Antibody Fv substitutions against 8-oxo-dGTP diphosphatase

The target was 8-oxo-dGTP diphosphatase from Planctomycetota: MPATIAAVAIARTGPSGRPEWLVAQRLPAATFGGFWEWPGGKVEPGESGAQAAARELFEEVGVRVAALDLRPVGTPLHAGPIVLELFWTMAPRDAAPRAIGCAQVRWVQASELVGLTFPPANAPLTERIVALDRLITS

The starting Fv, numbered sequentially along each chain: VH: QVQLQESGPGLVAPSQSLSITCTVSGFSIEFQALNWVRQPPGKGLEWLGMILSRGFKYYNSALKSRLSISKDNSKSQVFLKMNSLHTDDTARYYCARTIFNSLAYWGQGTTLTVSS VL: DIVLTQSPASLSASVGETVTITCRASGNVDEYVAWYQQKQGKSPQLLVYYANRLADGVPSRFSGSGSGTQYSLKINSLQPDDFGSYYCQHTGGPRQTFGGGTKLEIK

Predicted complex (target, then binder):
Amino acid sequence: MPATIAAVAIARTGPSGRPEWLVAQRLPAATFGGFWEWPGGKVEPGESGAQAAARELFEEVGVRVAALDLRPVGTPLHAGPIVLELFWTMAPRDAAPRAIGCAQVRWVQASELVGLTFPPANAPLTERIVALDRLITS
Amino acid sequence: QVQLQESGPGLVAPSQSLSITCTVSGFSIEFQALNWVRQPPGKGLEWLGMILSRGFKYYNSALKSRLSISKDNSKSQVFLKMNSLHTDDTARYYCARTIFNSLAYWGQGTTLTVSS
Amino acid sequence: DIVLTQSPASLSASVGETVTITCRASGNVDEYVAWYQQKQGKSPQLLVYYANRLADGVPSRFSGSGSGTQYSLKINSLQPDDFGSYYCQHTGGPRQTFGGGTKLEIK
């Protein structure tokens, strides 16, 4: 049976007035250690994709968002036996992300996102967030 | 404007070590990946390795025991070191910047000749 | 590590023709394939990423396609400036590999 992975991109308004997106760097011992990723994980039984994304965001970086505030970014992606659901929302104004389950966290503009290295499953998600950024800032 | 420039010794004797520098401008090497690729004369491209944020590194499996990649973020420089050179290491050496996991910007390359 | 086999190794074609270069992977690469052009004496230039996305400034007569283990670069209406070598690359692993290359010669 295919597994469903839910990921979330949260944005803030950066010092320049442009959106910044939260990314996490994978731990050294992990598969693709040192690559960047969108916070997320496996959807558990009884959970929606949005609920899983919100839960995983809190577990990995310590930021709370309401699952009901999450918006889908495109349709689910199929990567072999896995289905990827991507969501986005604005970060709470008091969000203070921490590196709980990752090597570091960073707020990055879309122009920097394109130069980060993502695992294959995450790379198409990044393309979608870059496109969304253009829509938000146009 | 993104620019990458390789510089190296040109000629090195067998069994010695190589050190090549990539100097970049127009982007930060602190967070963005930088790759090394070589091309022997008349042959194809061979990926050597890359360095990521906080010094994470990956190397070509066949060459890993002889390769070391490092960087100095404050100087915008990435370094390739290769030990135990032999004539098969003669090649043009490139550094390249990743965009969407692909090598979008390349330096002009620098030629290394390994000869006694 | 993924091994990429390009074919043909060399190819001659006339201006105005359409050519296709193929890249076969030793395992599923999930469309994480890039294509590069290298003109004689020059650095490689990115043409295609993610199997079918054109890089900035690349003419639309270039197109990439494929899935699973089979990928292709198609060049419609060849121009004199298109001769050189073409390489595919697996971009989906932490360790990356290039295909062996295809030399395109214009008649």

All structures and binding changes here came from a computational model assessing predicted interfaces, not from measurements.

The first variant was VH p.Phe31Tyr, in CDR-H1, where the phenylalanine lay against target Trp36 and Arg106. This binder was predicted to bind about as strongly as the starting design, which was kept. Tyrosine met the same residues, so the hydroxyl apparently added little.

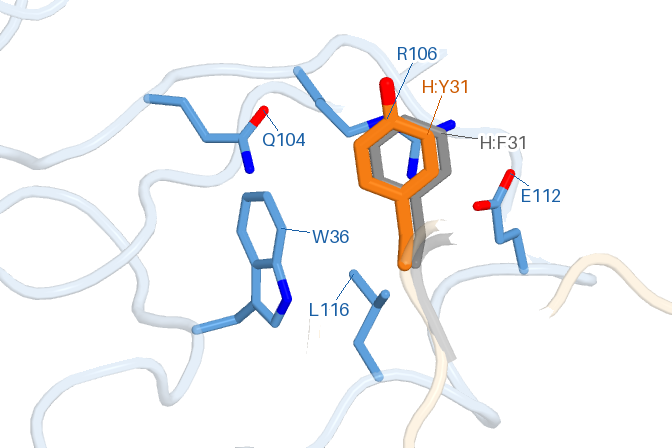
VH p.Phe31Tyr with target Trp36 and Arg106, showing the old side chain in gray, the new one in orange and target residues in blue. The close-ups each come from a single predicted structure, whose polar contacts are dashed; the description keeps to bonds found in a majority of the models.

VH p.Thr98Asp replaced a CDR-H3 threonine that grazed target Val114, Gly115 and Thr117. The predicted interaction was greatly weakened, and the substitution was dropped. The model could not place this binder reliably. A charge beside that uncharged stretch may have been costly to shield from water.

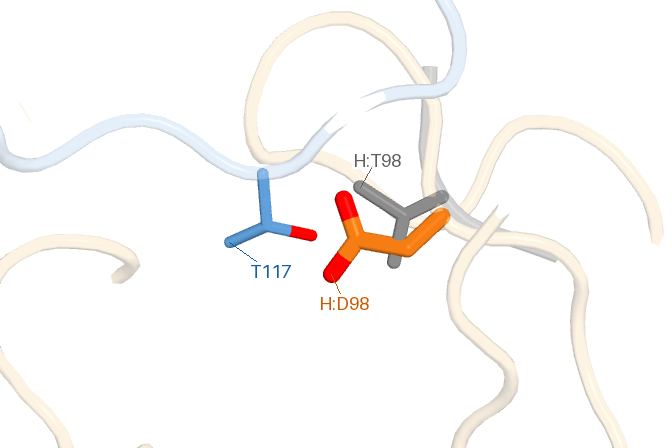
VH p.Thr98Asp, laid onto the earlier design's pose, with target Thr117.

Next came VH p.Phe56Gly + VL p.Gly92Ser. The CDR-H2 phenylalanine rested on target Gln25, Pro28, Gly33 and Gly34, while the CDR-L3 glycine brushed target Phe32 and Pro120. Predicted recognition was far poorer than in the starting design. No dependable complex emerged. Losing the ring's broad contact was a plausible cause, though the serine could have contributed.

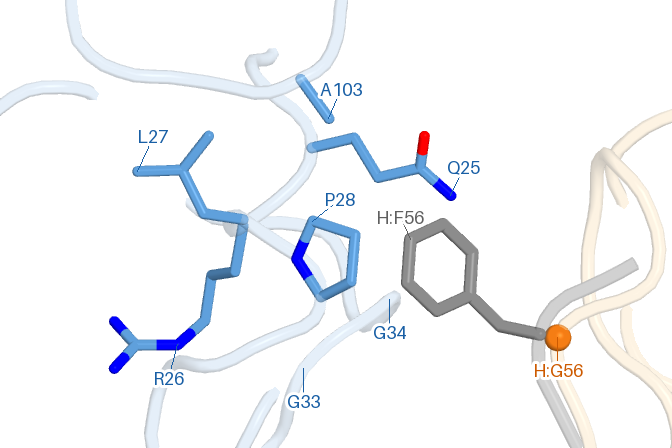
VH p.Phe56Gly with target Gln25, Pro28, Gly33 and Gly34.

VH p.Leu52Ala + VH p.Arg54Asn + VL p.Gly92Tyr combined that lightly touching glycine position with two in CDR-H2. The leucine contacted target Gly34 and Phe35, and the arginine lay along target Gln104 and hydrogen-bonded to the Ala103 backbone. This binder was expected to bind much more weakly than the starting design. Its placement was uncertain. Shorter CDR-H2 side chains might have fallen short of their partners, but no substitution was isolated.

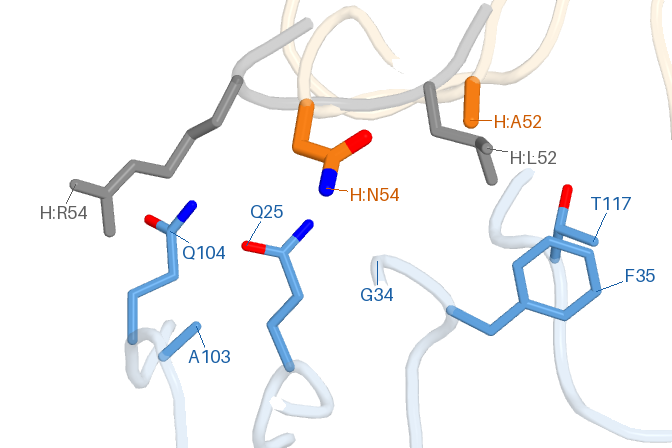
VH p.Leu52Ala + VH p.Arg54Asn with target Gly34, Phe35, Ala103 and Gln104.

VL p.Tyr49Trp changed a framework tyrosine that only just reached target Glu127. The modelled interaction was severely weakened, and the starting design stayed. No trustworthy pose was found. So faint a contact did not explain the loss, although the larger ring may have crowded nearby binder loops.

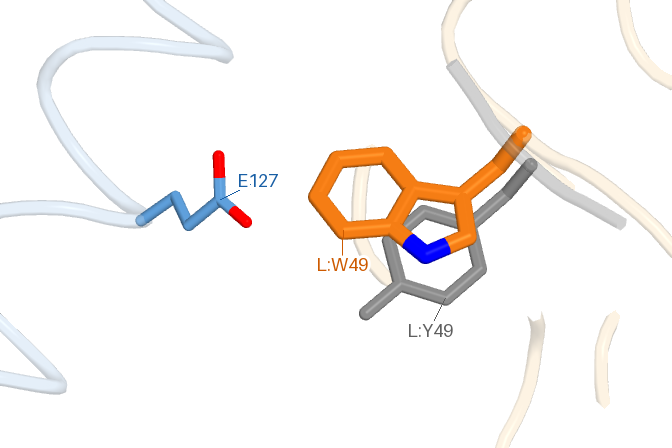
VL p.Tyr49Trp with target Glu127.

VH p.Phe56His altered only the ring covering target Gln25, Pro28, Gly33 and Gly34. Computed recognition was far poorer than in the starting design, and the model settled on no convincing arrangement. Histidine is aromatic but much more polar, which suggested that this proline and glycine patch needed a hydrophobic cover.

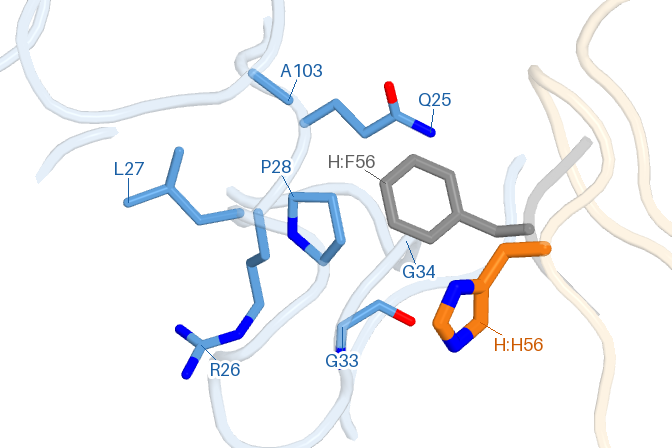
VH p.Phe56His with target Gln25, Pro28, Gly33 and Gly34.

VH p.Gln32Ile replaced a CDR-H1 glutamine lying against target Gly115. This binder was predicted to bind much more strongly than the starting design and became the best design so far. Isoleucine kept the contact, and VH Thr98 gained a hydrogen bond to the backbone of that same glycine. A branched nonpolar side chain probably fitted more snugly and helped position the threonine.

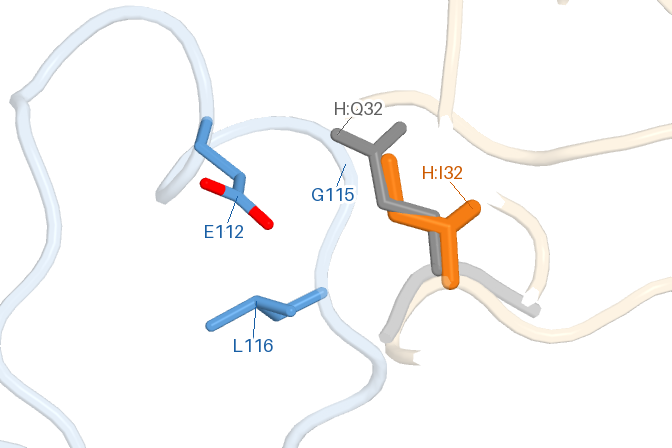
VH p.Gln32Ile with target Glu112, Gly115 and Leu116.

On that background came VH p.Asn101Tyr + VL p.Tyr49Leu. The CDR-H3 asparagine hydrogen-bonded to the target Phe118 backbone, and the tyrosine skimmed target Glu127. The predicted interaction was greatly weakened, so neither substitution was kept. The binding geometry was unresolved. A bulky ring may have been unable to replace the amide's bond, but VL position 49 had already proved sensitive on its own.

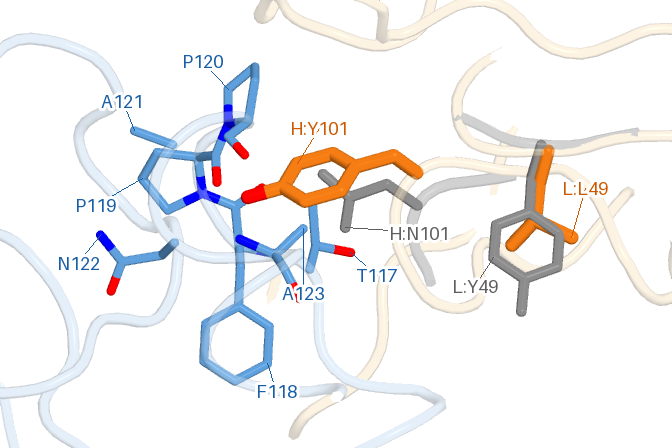
VH p.Asn101Tyr + VL p.Tyr49Leu, laid onto the earlier design's pose, with target Thr117 to Ala123.

The next variant was VH p.Ile99Leu + VH p.Phe100Trp + VL p.Tyr50Phe. The isoleucine touched target Val114. The phenylalanine made a backbone-to-backbone hydrogen bond with that valine and lay against it and target Thr126 and Glu127. The CDR-L2 tyrosine contacted target Ala123 and Glu127. Predicted recognition roughly equalled that of the best design so far, which stood. These contacts persisted and tryptophan also reached target Val130, while VH Leu52 lost touch with target Thr117. Similar side chains seemed acceptable here, though gains and losses could have cancelled.

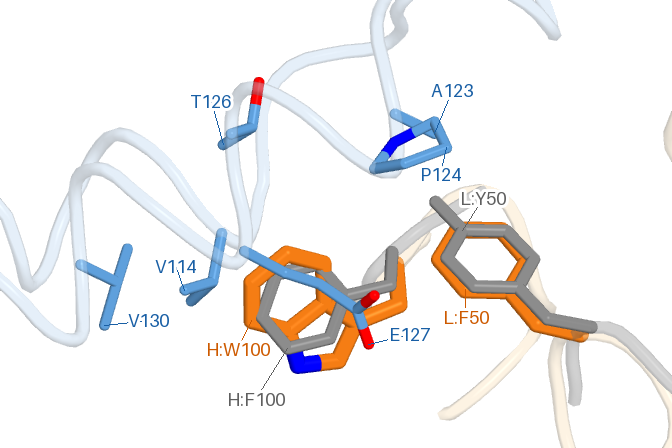
VH p.Phe100Trp + VL p.Tyr50Phe with target Val114, Ala123, Thr126, Glu127 and Val130.

VH p.Asn101Gly + VL p.Tyr32Glu replaced the asparagine bonded to target Phe118 and a CDR-L1 tyrosine that sat on target Pro120 and hydrogen-bonded to the Pro120 and Ala121 backbones. This binder was expected to bind far more weakly than the best design so far. It could not be positioned with confidence. Either removing the amide or putting a charge against the nonpolar proline might have been responsible.

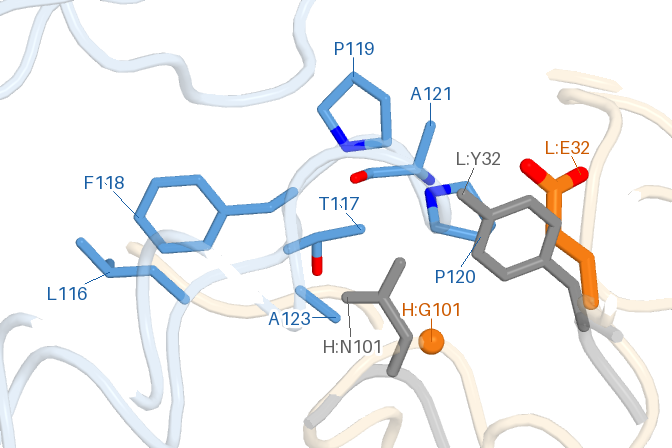
VH p.Asn101Gly + VL p.Tyr32Glu with target Phe118, Pro120 and Ala121.

In VH p.Leu52Gly + VH p.Ile99Val + VL p.Gly92Asn, the original leucine met target Phe35 and Thr117, the isoleucine met target Val114, and the glycine grazed target Phe32 and Pro120. The modelled interaction was sharply weakened, and the variant was discarded. Its pose was unreliable. Removing the leucine could have left a hydrophobic gap, although the other substitutions confounded that reading.

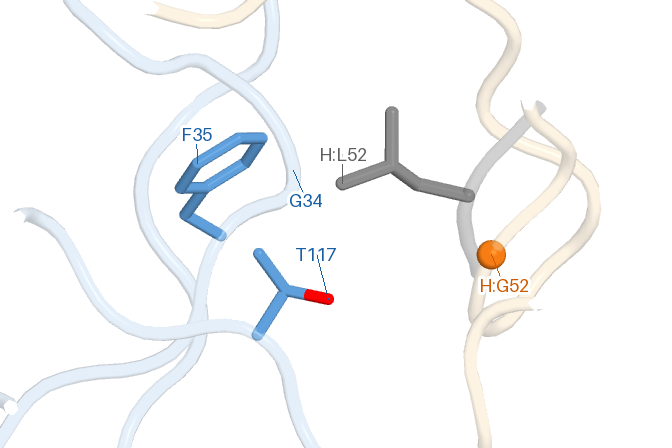
VH p.Leu52Gly with target Gly34, Phe35 and Thr117.

Then came VH p.Leu34Val + VH p.Ile99Val + VL p.Tyr32Phe. The CDR-H1 leucine had no stable target contact, the isoleucine touched target Val114, and the tyrosine leaned on target Pro120 with bonds to the nearby backbone. Predicted recognition improved, making this the best design so far. VH Val34 still had no steady contact, and VH Val99 retained target Val114. VL Phe32 gave up the hydrogen bonds but covered target Pro120 and Pro124, while VL Tyr50 gained a bond to the target Ala123 backbone. The ring thus seemed more important than its hydroxyl, though the gain belonged to the whole set.

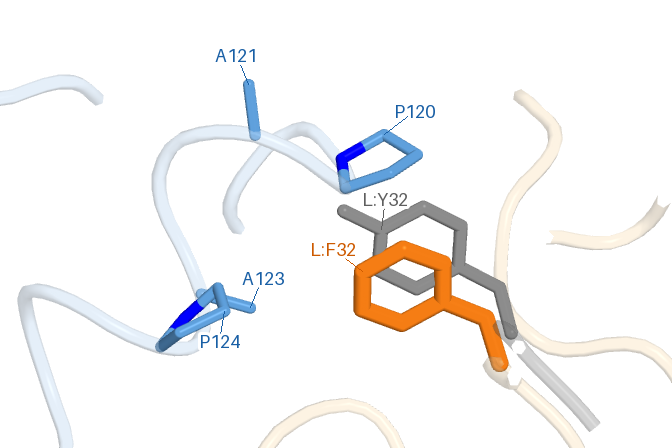
VL p.Tyr32Phe with target Pro120, Ala121, Ala123 and Pro124.

VH p.Phe31Leu + VL p.Pro94Leu followed. The phenylalanine contacted target Trp36 and Arg106, with a backbone hydrogen bond to the tryptophan, and the CDR-L3 proline met target Phe32 and Phe35. This binder was predicted to bind more strongly than the best design so far and replaced it. Both leucines kept those contacts, and VL Tyr50 now also touched target Pro124. Flexible aliphatic side chains may have fitted the target's aromatic rings better, but neither was tested alone.

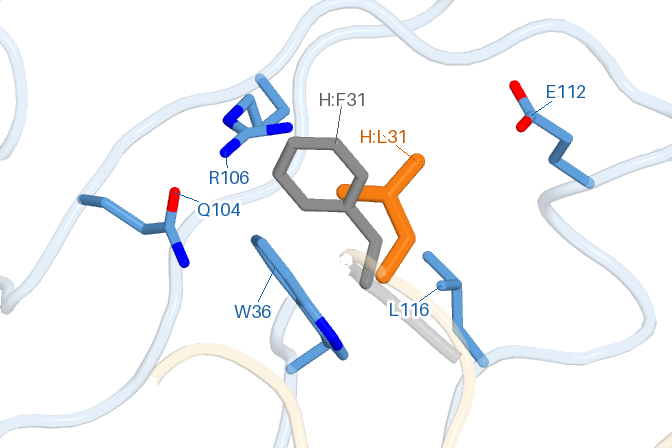
VH p.Phe31Leu with target Trp36, Gln104 and Arg106.

VL p.Gly92Tyr + VL p.Gln96Trp changed the glycine that brushed target Phe32 and Pro120 and a CDR-L3 glutamine with no lasting target contact. The computed interaction was essentially preserved, and the pair was not adopted. Tyrosine settled on target Pro120 and tryptophan on target Thr117, so extra contact alone brought no evident benefit. Tolerance of this tyrosine pointed toward the CDR-H2 substitutions in its earlier variant, although the background differed.

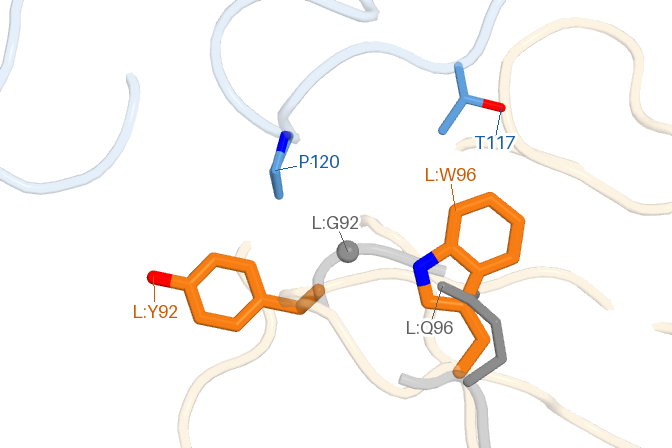
VL p.Gly92Tyr + VL p.Gln96Trp with target Thr117 and Pro120.

VH p.Phe56Ile + VH p.Phe100Tyr changed the ring over target Gln25, Pro28, Gly33 and Gly34 and the ring against target Val114, Thr126, Glu127 and Val130. Predicted recognition about matched that of the best design so far, which was retained. Isoleucine touched only target Pro28 and Gly34, and tyrosine kept the backbone bond but lost target Val130. VH Leu52 picked up target Gly34, while VH Arg54 reached target Gln25 and lost its bond to Ala103. Neighbors may have compensated, and hydrophobicity appeared to matter more than aromaticity at VH position 56.

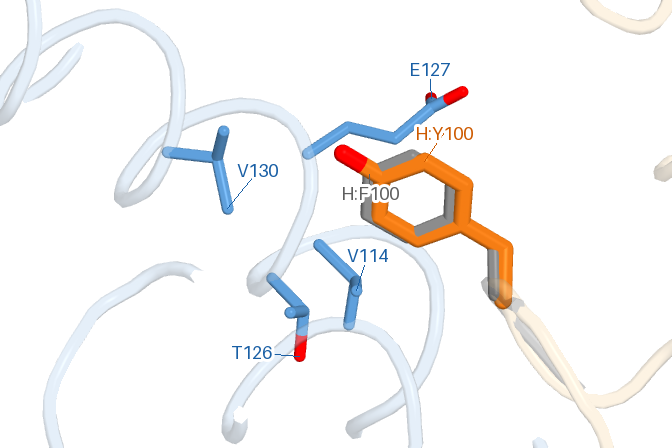
VH p.Phe100Tyr with target Val114, Thr126, Glu127 and Val130.

The best design overall carried VH p.Phe31Leu + VH p.Gln32Ile + VH p.Leu34Val + VH p.Ile99Val + VL p.Tyr32Phe + VL p.Pro94Leu. It had a confidently modelled interface and was predicted to bind far more strongly than the start.

Its sequence was: VH: QVQLQESGPGLVAPSQSLSITCTVSGFSIELIAVNWVRQPPGKGLEWLGMILSRGFKYYNSALKSRLSISKDNSKSQVFLKMNSLHTDDTARYYCARTVFNSLAYWGQGTTLTVSS VL: DIVLTQSPASLSASVGETVTITCRASGNVDEFVAWYQQKQGKSPQLLVYYANRLADGVPSRFSGSGSGTQYSLKINSLQPDDFGSYYCQHTGGLRQTFGGGTKLEIK

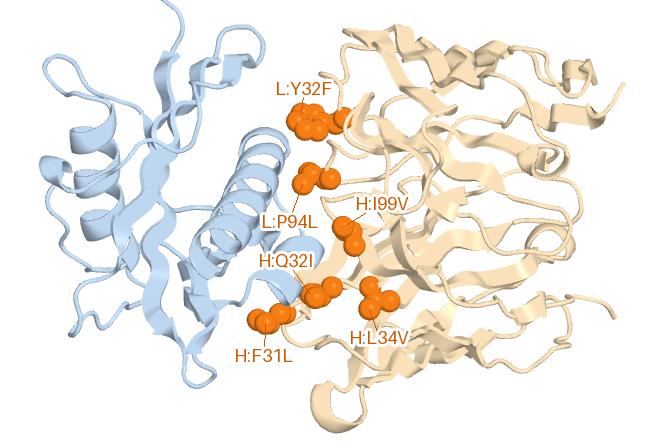
The whole final complex, with the target in pale blue, the binder in pale orange and side chains that differ from the start as orange spheres.

The predictions favored nonpolar side chains over much of this site, most clearly VH Ile32 against target Gly115. They also favored a hydrophobic residue at VH 56 over target Pro28 and Gly34, and accepted several aliphatic residues at VH 99 and aromatics at VH 100 around target Val114. Within combinations, they preferred VL Phe32 on target Pro120 and Pro124, VH Leu31 on target Trp36, and VL Leu94 on target Phe32 and Phe35.

The final model's polar anchors included VH Ser53, Arg54, Tyr58, Thr98 and Asn101, all bonding to target backbone. VH Glu30 formed a salt bridge with target Arg106 and VL Arg53 with target Glu127, which also accepted a hydrogen bond from VL Tyr49. The predictions argued against aspartate at VH 98, histidine at VH 56 and tryptophan at VL 49. Less certainly, since these came in combinations, they disfavored shrinking VH Leu52, replacing VH Asn101 and putting glutamate at VL 32.